Biochemist: An exposed phenylalanine sits among charged and polar side chains on the helices of our target, a DUF1572 domain-containing protein from Chengkuizengella.

The target sequence is: MGKHYLETVIQNFEGLKSLGERAIIQVDESHINFSENENSNSVSIIVKHLHGNMKSRWEHFLEVDGESSGRNRDSEFEGSIHTKEELFSIWNEGWDFVFNAIHNLEENDLNKIITIRSQPLTVIQAIQRQVSHYSYHVGQIVYLSKLLSSSWDSLSIPKGKSKEFNKRMMNKNT

The starting binder, a nanobody, is: EVQLVESGGGLVQAGGSLRLSCVASGITIRYFAFAWYRQPPGNERDWVATISTAVAYYADSVKGRFTVSRDNAKNTLYLQMNSLEPEDTATYYCWDQRRKIWGQGTLVTVSS

Predicted starting complex, target first:
């Protein structure tokens, strides 16, 4: 049960990272900092937010409170992101914190108690909190990327190609 | 030990093709981003391409000619180089962005 849960969570995070990347790559470099107004976030701002959260929650996952390093937030990326290379660098560094931590978890860790903002939760609860949080922000990235793109390639199975895709996925898994 | 080991370099005529490999040990390549850089003789290392989980992106100078790929089962990254030009002559390195680790490099010489 616990090993399968960990494998499933890893696949969920991998899928979220994949989805976000395939959206971001389609945004013109001139639009990565665009926001409609002061109350809306650009793709770049969402990526910086994800990076800060990922570092805070995962870099010493079982060892420190996820908000106990409030000063570490001050070392987050504060400058403008000018290129898609810089954007992907920040994006990938954030996800590296996630995958390094989740790869080191064992099923016996799942019921351990950790804290975020001094509030106790199990490792399972902490993982699920981040699955929900990252799903929300990746959804925002996909929406913004599609809105900002001059042409758009499907992020899922191309129209009319479901059988071919399913066949390839089944062979890949065998 | 974490190591990245490049191979596949050599001498090739202009217009030719080469495929470079980067074998990782001590780390998994799954989920993580890796890059190819090149250092022309007497120059600094230039970024060539990055491969992430789902996408790859390239320097303008190599778009359409170079393709990066990965084989997670073999823990190996690839750089397929087509339509090679003398300006592509360099030592090619793979780079682990997270650990800030370079491979030892493989020399590519493109003769005119």
């Amino acid at each position: 049960m616990g090993k399968h849960y960990l494998e499933t969570v890893i696949q969920n995070f991998e899928g979220l990272k994949s989805l976000g990347e395939r959206a971001i790559i389609q945004v013109d470099e001139s639009h990565i900092n665009f926001s409609e107004n002061e109350n809306s976030n650009s793709v770049s701002i969402i990526v910086k937010h994800l990076h800060g959260n990922m570092k805070s929650r995962w870099e010493h996952f079982l060892e420190v409170d996820g908000e106990s390093s409030g000063r570490n937030r001050d070392s987050e990326f504060e400058g403008s992101i000018h290129t898609k290379e810089e954007l992907f660098s920040i994006w990938n560094e954030g996800w590296d914190f996630v995958f390094n931590a989740i790869h080191n978890l064992e099923e016996n860790d799942l019921n351990k108690i950790i804290t975020i903002r001094s509030q106790p939760l199990t490792v399972i609860q902490a993982i699920q909190r981040q699955v929900s949080h990252y799903s929300y922000h990746v959804g925002q990235i996909v929406y913004l990327s599609k809105l900002l793109s001059s042409s758009w390639d499907s992020l899922s199975i191309p129209k009319g190609k479901s059988k071919e895709f399913n066949k390839r996925m089944m062979n890949k898994n065998t | 030990e974490v190591q990245l080991v490049e191979s596949g370099g050599g001498l090739v005529q202009a217009g030719g093709s080469l495929r470079l490999s980067c074998v990782a040990s001590g780390i998994t390549i799954r989920y993580f981003a890796f890059a190819w850089y090149r250092q022309p003789p007497g120059n600094e290392r230039d970024w060539v391409a990055t491969i992430s989980t789902a996408v790859a992106y390239y320097a303008d100078s190599v778009k359409g000619r170079f393709t990066v790929s990965r084989d997670n089962a073999k823990n190996t990254l690839y750089l397929q180089m087509n339509s090679l030009e003398p300006e592509d002559t360099a030592t090619y390195y793979c780079w682990d962005q997270r650990r800030k680790i370079w491979g030892q490099g493989t020399l590519v010489t493109v003769s005119s």

Numbering runs sequentially along each chain, without an antibody scheme. How do the two meet?

Structural biologist: That phenylalanine is target Phe88, which the binder's CDR2 loop covers along with Glu21. CDR1 lies against target Glu14 and Phe99, and CDR3 reaches target Asp96. Every structure and effect here is a computed prediction, unconfirmed by experiment.

Biochemist: What happens with the binder swaps Arg30→Lys/Tyr57→Arg?

Structural biologist: Predicted affinity falls sharply. In the starting design, CDR1's Arg30 forms a salt bridge with target Glu14, and CDR2's Tyr57 rests on target Glu85 and Phe88. This candidate has no reliable placement, so its new contacts are unknown.

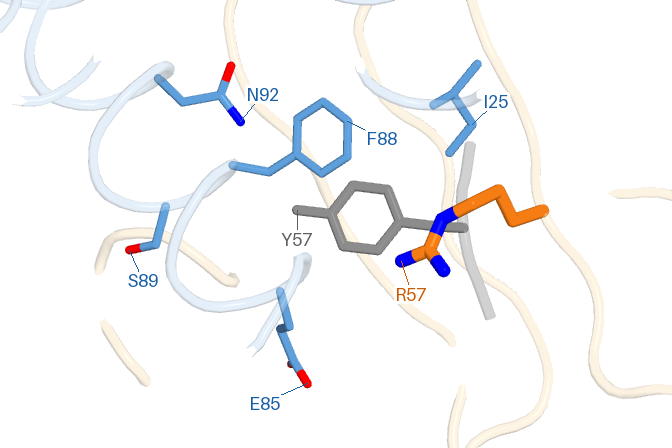
Tyr57→Arg near target Glu85 and Phe88, with the old side chain gray, the new one orange and target residues blue. Throughout, dashed lines are the polar contacts of just the one model drawn; the description keeps to bonds found in a majority of the models.

Biochemist: And Arg30→Ser/Tyr31→Arg, both in CDR1?

Structural biologist: That scores far below the start, with no dependable pose. Serine cannot keep the salt bridge, and arginine puts a charge where Tyr31 meets target Ile10, Glu14, Phe99 and His103. Either could be responsible.

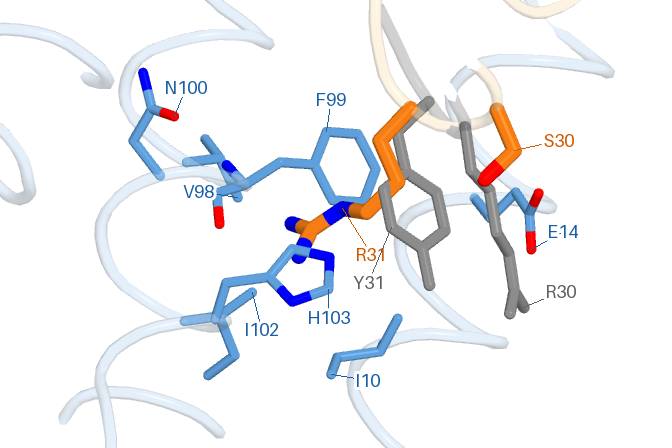
Arg30→Ser/Tyr31→Arg laid onto the earlier pose, near target Ile10, Glu14 and Phe99.

Biochemist: What about Phe32→Trp/Ala54→Leu?

Structural biologist: The pair is predicted to weaken binding greatly. CDR1's Phe32 lies against target Asp96, Phe99 and Asn100, while CDR2's Ala54 sits against target Ser18 and Arg22. Both replacements are bulkier and may not fit, though the candidate's placement is too uncertain to tell.

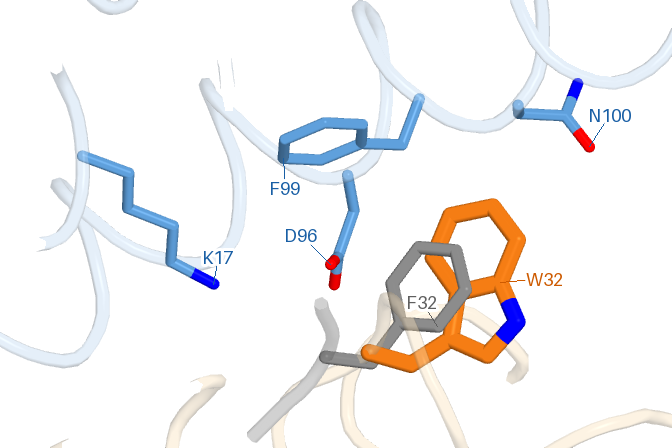
Phe32→Trp beside target Asp96, Phe99 and Asn100.

Biochemist: How does Tyr31→Val/Ser52→Tyr fare?

Structural biologist: Predicted affinity rises, making this the best design so far. Val31 gives up target Ile10 and His103 but keeps Glu14, Phe99 and a backbone hydrogen bond to Lys17. In CDR2, Tyr52 trades serine's hydrogen bonds to target Glu21 and Asn92 for packing against Phe88 and Asn92. Burying aromatic surface may help, though neither swap is isolated. Elsewhere, binder Arg30 gains a salt bridge to target Glu7, and binder Phe32 leaves target Asp96 and Asn100 for His103.

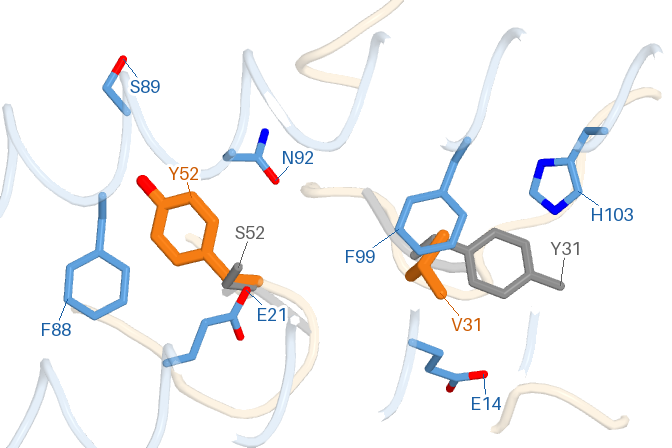
Tyr31→Val/Ser52→Tyr with target Glu14, Phe88, Asn92 and Phe99.

Biochemist: Carrying both forward, what does Tyr52→Glu do?

Structural biologist: Predicted affinity falls steeply, and no clear pose emerges. Glutamate removes the ring lying on target Phe88 and would bring a negative charge near target Glu21, both plausible costs.

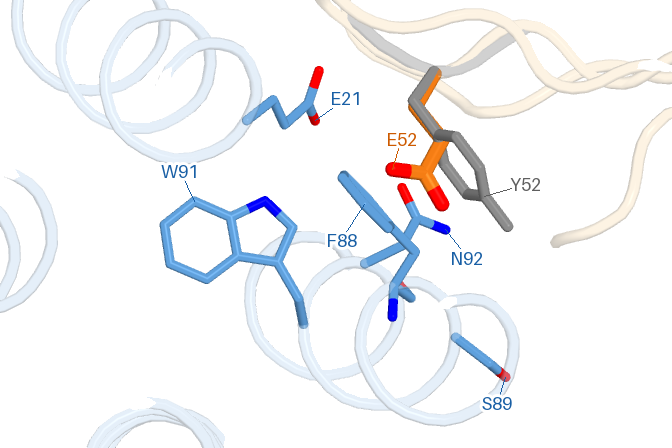
Tyr52→Glu laid onto the earlier pose, near target Glu21, Phe88 and Asn92.

Biochemist: And Ala33→Leu/Arg98→Ser?

Structural biologist: It scores far below the best design so far and cannot be placed reliably. CDR1's Ala33 only grazes target Asn92, while CDR3's Arg98 touches target Asp96 and hydrogen-bonds to Asn100. Leucine may crowd the interface, or serine may be too short to replace arginine.

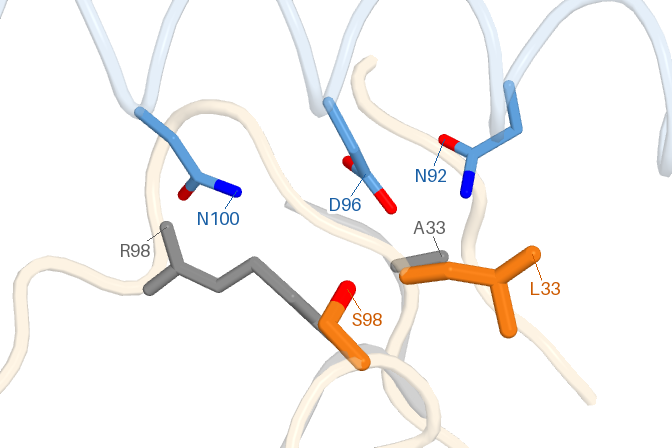
Ala33→Leu/Arg98→Ser laid onto the earlier pose, near target Asn92, Asp96 and Asn100.

Biochemist: What comes of Tyr57→Phe?

Structural biologist: It is predicted to strengthen binding and is kept. Without its hydroxyl, the ring still meets target Ile25, Lys84 and Phe88 but leaves Glu85, suggesting that a nonpolar group suits this patch. The gain comes even though binder Arg30 loses its salt bridge to target Glu7.

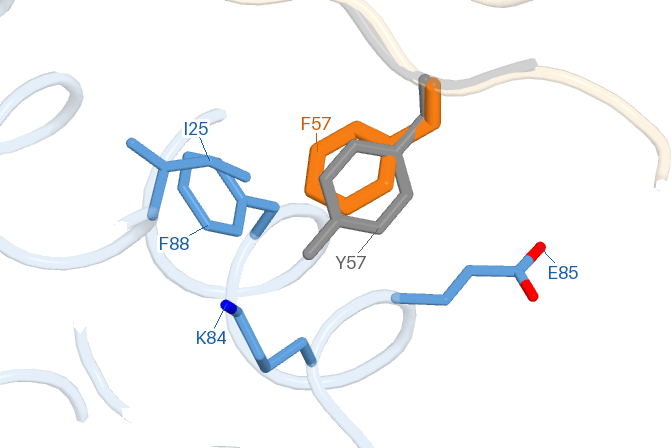
Tyr57→Phe among target Ile25, Lys84, Glu85 and Phe88.

Biochemist: How about Thr53→Trp, in CDR2?

Structural biologist: Predicted affinity falls a long way. Thr53 nestles against target Lys17 and Ser18, hydrogen-bonding to Lys17 and, through the backbone, to Glu21. Tryptophan yields no trustworthy pose and is probably too large for that polar niche.

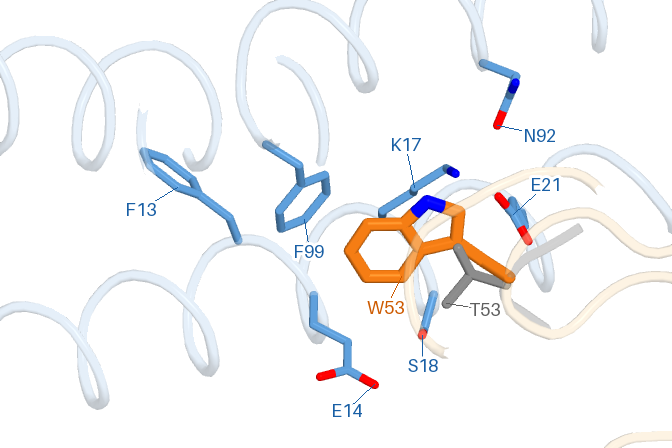
Thr53→Trp laid onto the earlier pose, near target Lys17, Ser18 and Glu21.

Biochemist: And Val31→Leu/Val55→Leu?

Structural biologist: That scores far below the best design so far. Val31 touches target Glu14 and Phe99, and CDR2's Val55 fits among target Glu21, Arg22, Ile25 and Phe88. A longer side chain at 55 might overfill that space, but without a settled pose, neither swap can be singled out.

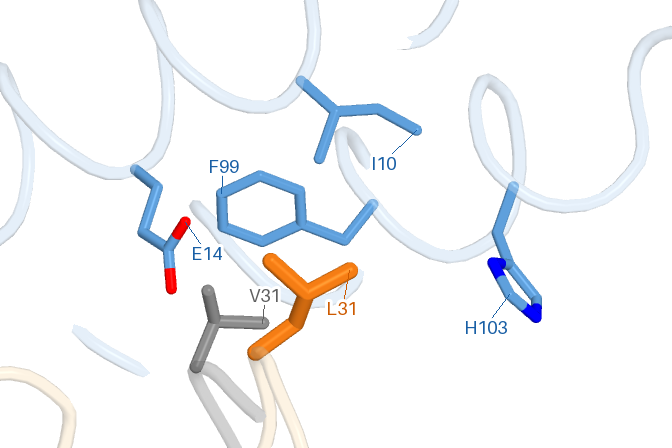
Val31→Leu beside target Ile10, Glu14, Phe99 and His103.

Biochemist: What does Arg30→Asp/Thr53→Asn give?

Structural biologist: A large fall in predicted affinity, with the binder's position unresolved. Aspartate would face target Glu14 with a like charge in place of the salt bridge. Asparagine is polar but may not reproduce threonine's hydrogen bond to target Lys17.

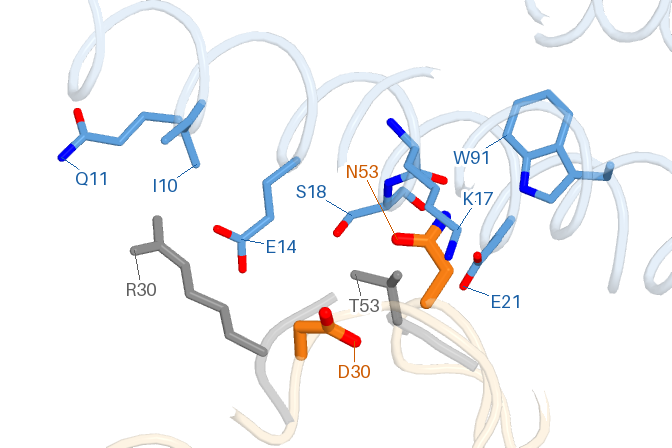
Arg30→Asp/Thr53→Asn laid onto the earlier pose, near target Glu14, Lys17 and Glu21.

Biochemist: What about Phe32→Leu/Val55→Ile?

Structural biologist: Together they are predicted to weaken binding severely, leaving no credible pose. Leucine removes the aromatic ring against target Phe99 and His103, while isoleucine adds bulk beside target Ile25 and Phe88. Both remain hydrophobic, so shape seems to matter at one or both positions.

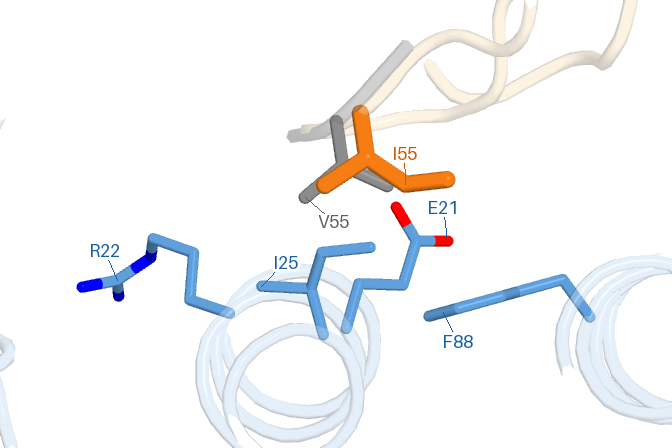
Val55→Ile among target Glu21, Arg22, Ile25 and Phe88.

Biochemist: How does Tyr52→His/Phe57→Leu compare?

Structural biologist: It scores below the best design so far. His52 stays on target Phe88 and hydrogen-bonds to Asn92, where tyrosine packs against both. Leu57 keeps target Ile25 and Phe88 but loses Lys84. The smaller side chains may bury less surface.

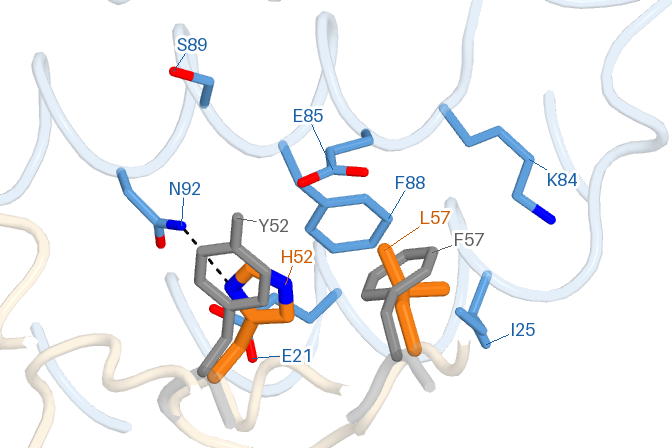
Tyr52→His/Phe57→Leu with target Ile25, Lys84, Phe88 and Asn92.

Biochemist: And Phe32→Tyr/Phe57→Leu?

Structural biologist: Predicted affinity rises, and both swaps carry forward. Tyr32 keeps the packing against target Phe99 and His103, adds Asp96, and hydrogen-bonds to Asn100 and His103. Leu57 holds target Phe88 while exchanging Ile25 and Lys84 for Glu85. The new hydrogen bonds are a plausible explanation, but neither swap appears alone.

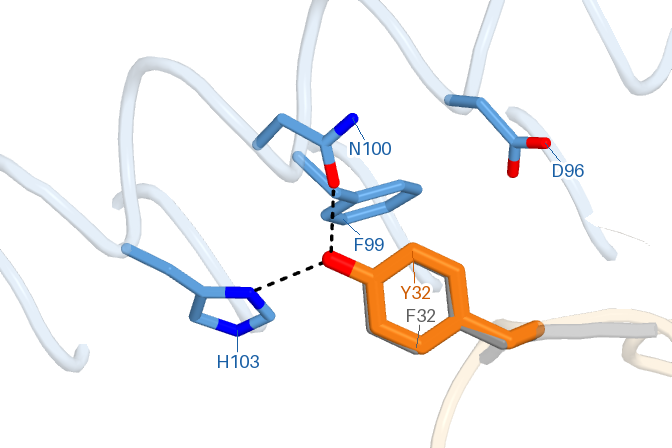
Phe32→Tyr beside target Asp96, Phe99, Asn100 and His103.

Biochemist: From there, what does Tyr52→Ser/Leu57→Phe do?

Structural biologist: It is predicted to weaken binding. Ser52 recovers hydrogen bonds to target Glu21 and Asn92 but leaves Phe88, while Phe57 keeps target Phe88 and trades Glu85 for Ile25. Ring packing at 52 may be worth more than those bonds, though the second swap clouds the comparison.

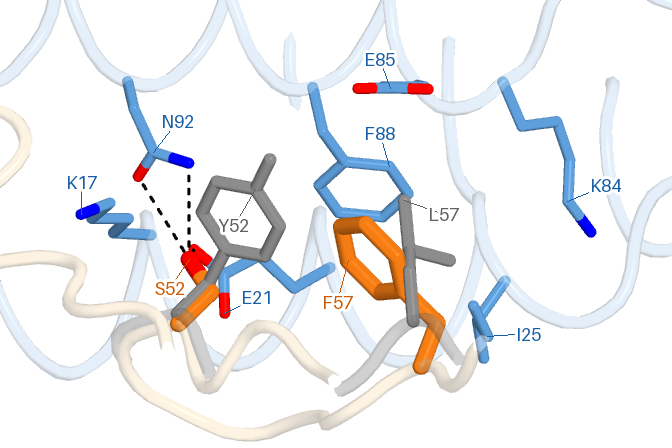
Tyr52→Ser/Leu57→Phe with target Glu21, Ile25, Phe88 and Asn92.

Biochemist: What about Arg30→Lys/Tyr52→Lys?

Structural biologist: Predicted affinity falls heavily, and the placement is unreliable. Lys30 could in principle still pair with target Glu14, although its reach and geometry differ from arginine's. Lys52 offers no ring to lay against target Phe88 and Asn92.

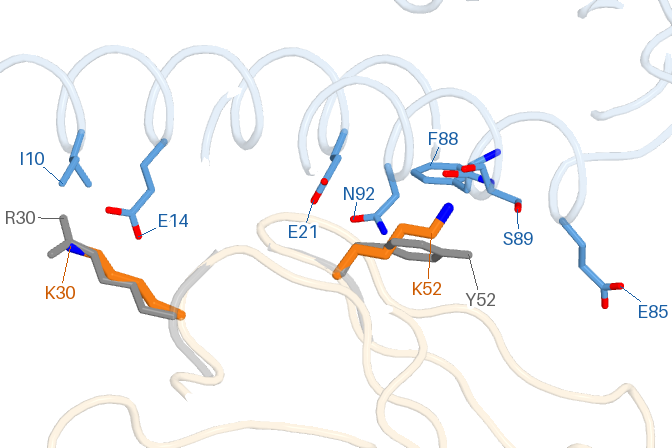
Arg30→Lys/Tyr52→Lys laid onto the earlier pose, near target Glu14, Phe88 and Asn92.

Biochemist: How does Val31→Trp/Arg98→Gly fare?

Structural biologist: It scores below the best design so far. Trp31 keeps target Phe99 and the backbone bond to Lys17, gaining Ile10 and His103 but losing Glu14. Gly98 only brushes target Asp96 and lacks arginine's hydrogen bond to Asn100. Binder Tyr32 also loses its packing and hydrogen bond with target His103, perhaps displaced by the tryptophan.

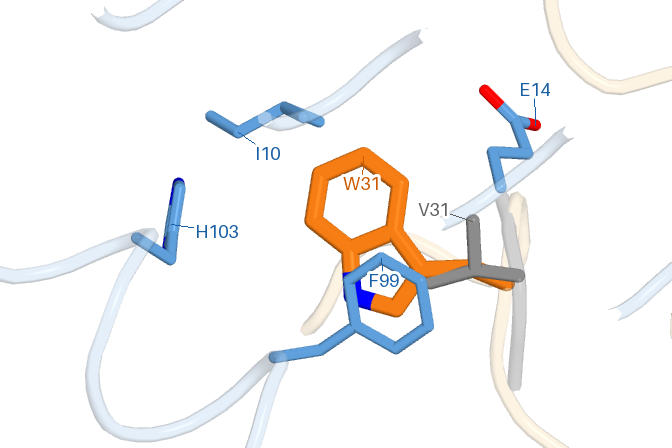
Val31→Trp beside target Ile10, Glu14, Phe99 and His103.

Biochemist: And Tyr52→Asp?

Structural biologist: That is predicted to weaken binding greatly, with no convincing pose. As with glutamate, the likely costs are lost packing on target Phe88 and Asn92 and an acid placed near target Glu21.

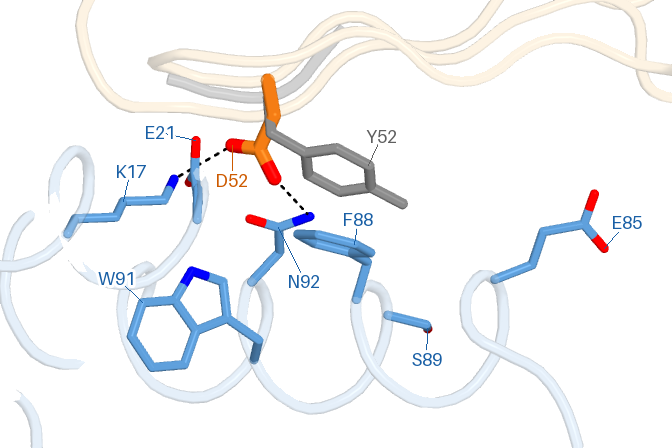
Tyr52→Asp near target Glu21, Phe88 and Asn92.

Biochemist: Which design comes out best overall?

Structural biologist: The one carrying Tyr31→Val/Phe32→Tyr/Ser52→Tyr/Tyr57→Leu. It scores far above the start, and its interface is predicted with confidence.

Its sequence is: EVQLVESGGGLVQAGGSLRLSCVASGITIRVYAFAWYRQPPGNERDWVATIYTAVALYADSVKGRFTVSRDNAKNTLYLQMNSLEPEDTATYYCWDQRRKIWGQGTLVTVSS

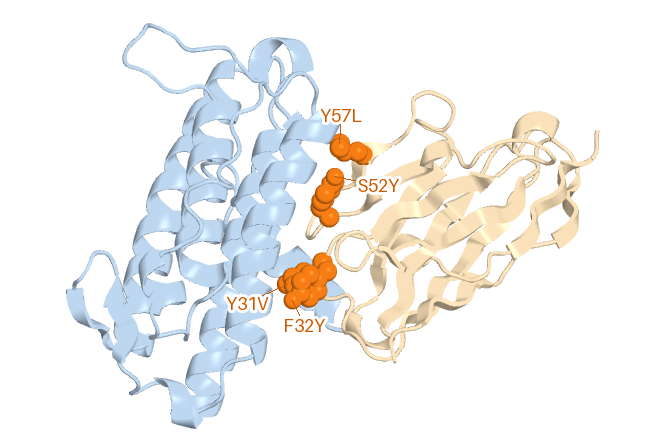
The whole final complex, with the target pale blue, the binder pale orange and side chains that differ from the start as orange spheres.

Biochemist: So what does this target want from a binder?

Structural biologist: The predictions favor covering target Phe88 and Phe99 while satisfying the polar residues around them. On the Phe88 side, that means tyrosine at binder position 52, a compact valine at 55, and a nonpolar leucine or phenylalanine at 57. On the Phe99 side, they favor valine at 31 beside a tyrosine at 32 that can hydrogen-bond to target Asn100 and His103.

Small residues at binder positions 53 and 54, threonine and alanine, appear to allow close hydrogen bonding with target Lys17 and Glu21. At the edges, binder Arg30 pairs with target Glu14, and binder Arg98 reaches target Asp96 and Asn100.

The clearest things to avoid are an acid at 52 and tryptophan at 53, since each alone sharply lowers predicted affinity. Extra bulk at 33, 54 or 55, a positive charge at 31, 52 or 57, and replacing either arginine also look unfavorable, but that evidence comes only from paired swaps.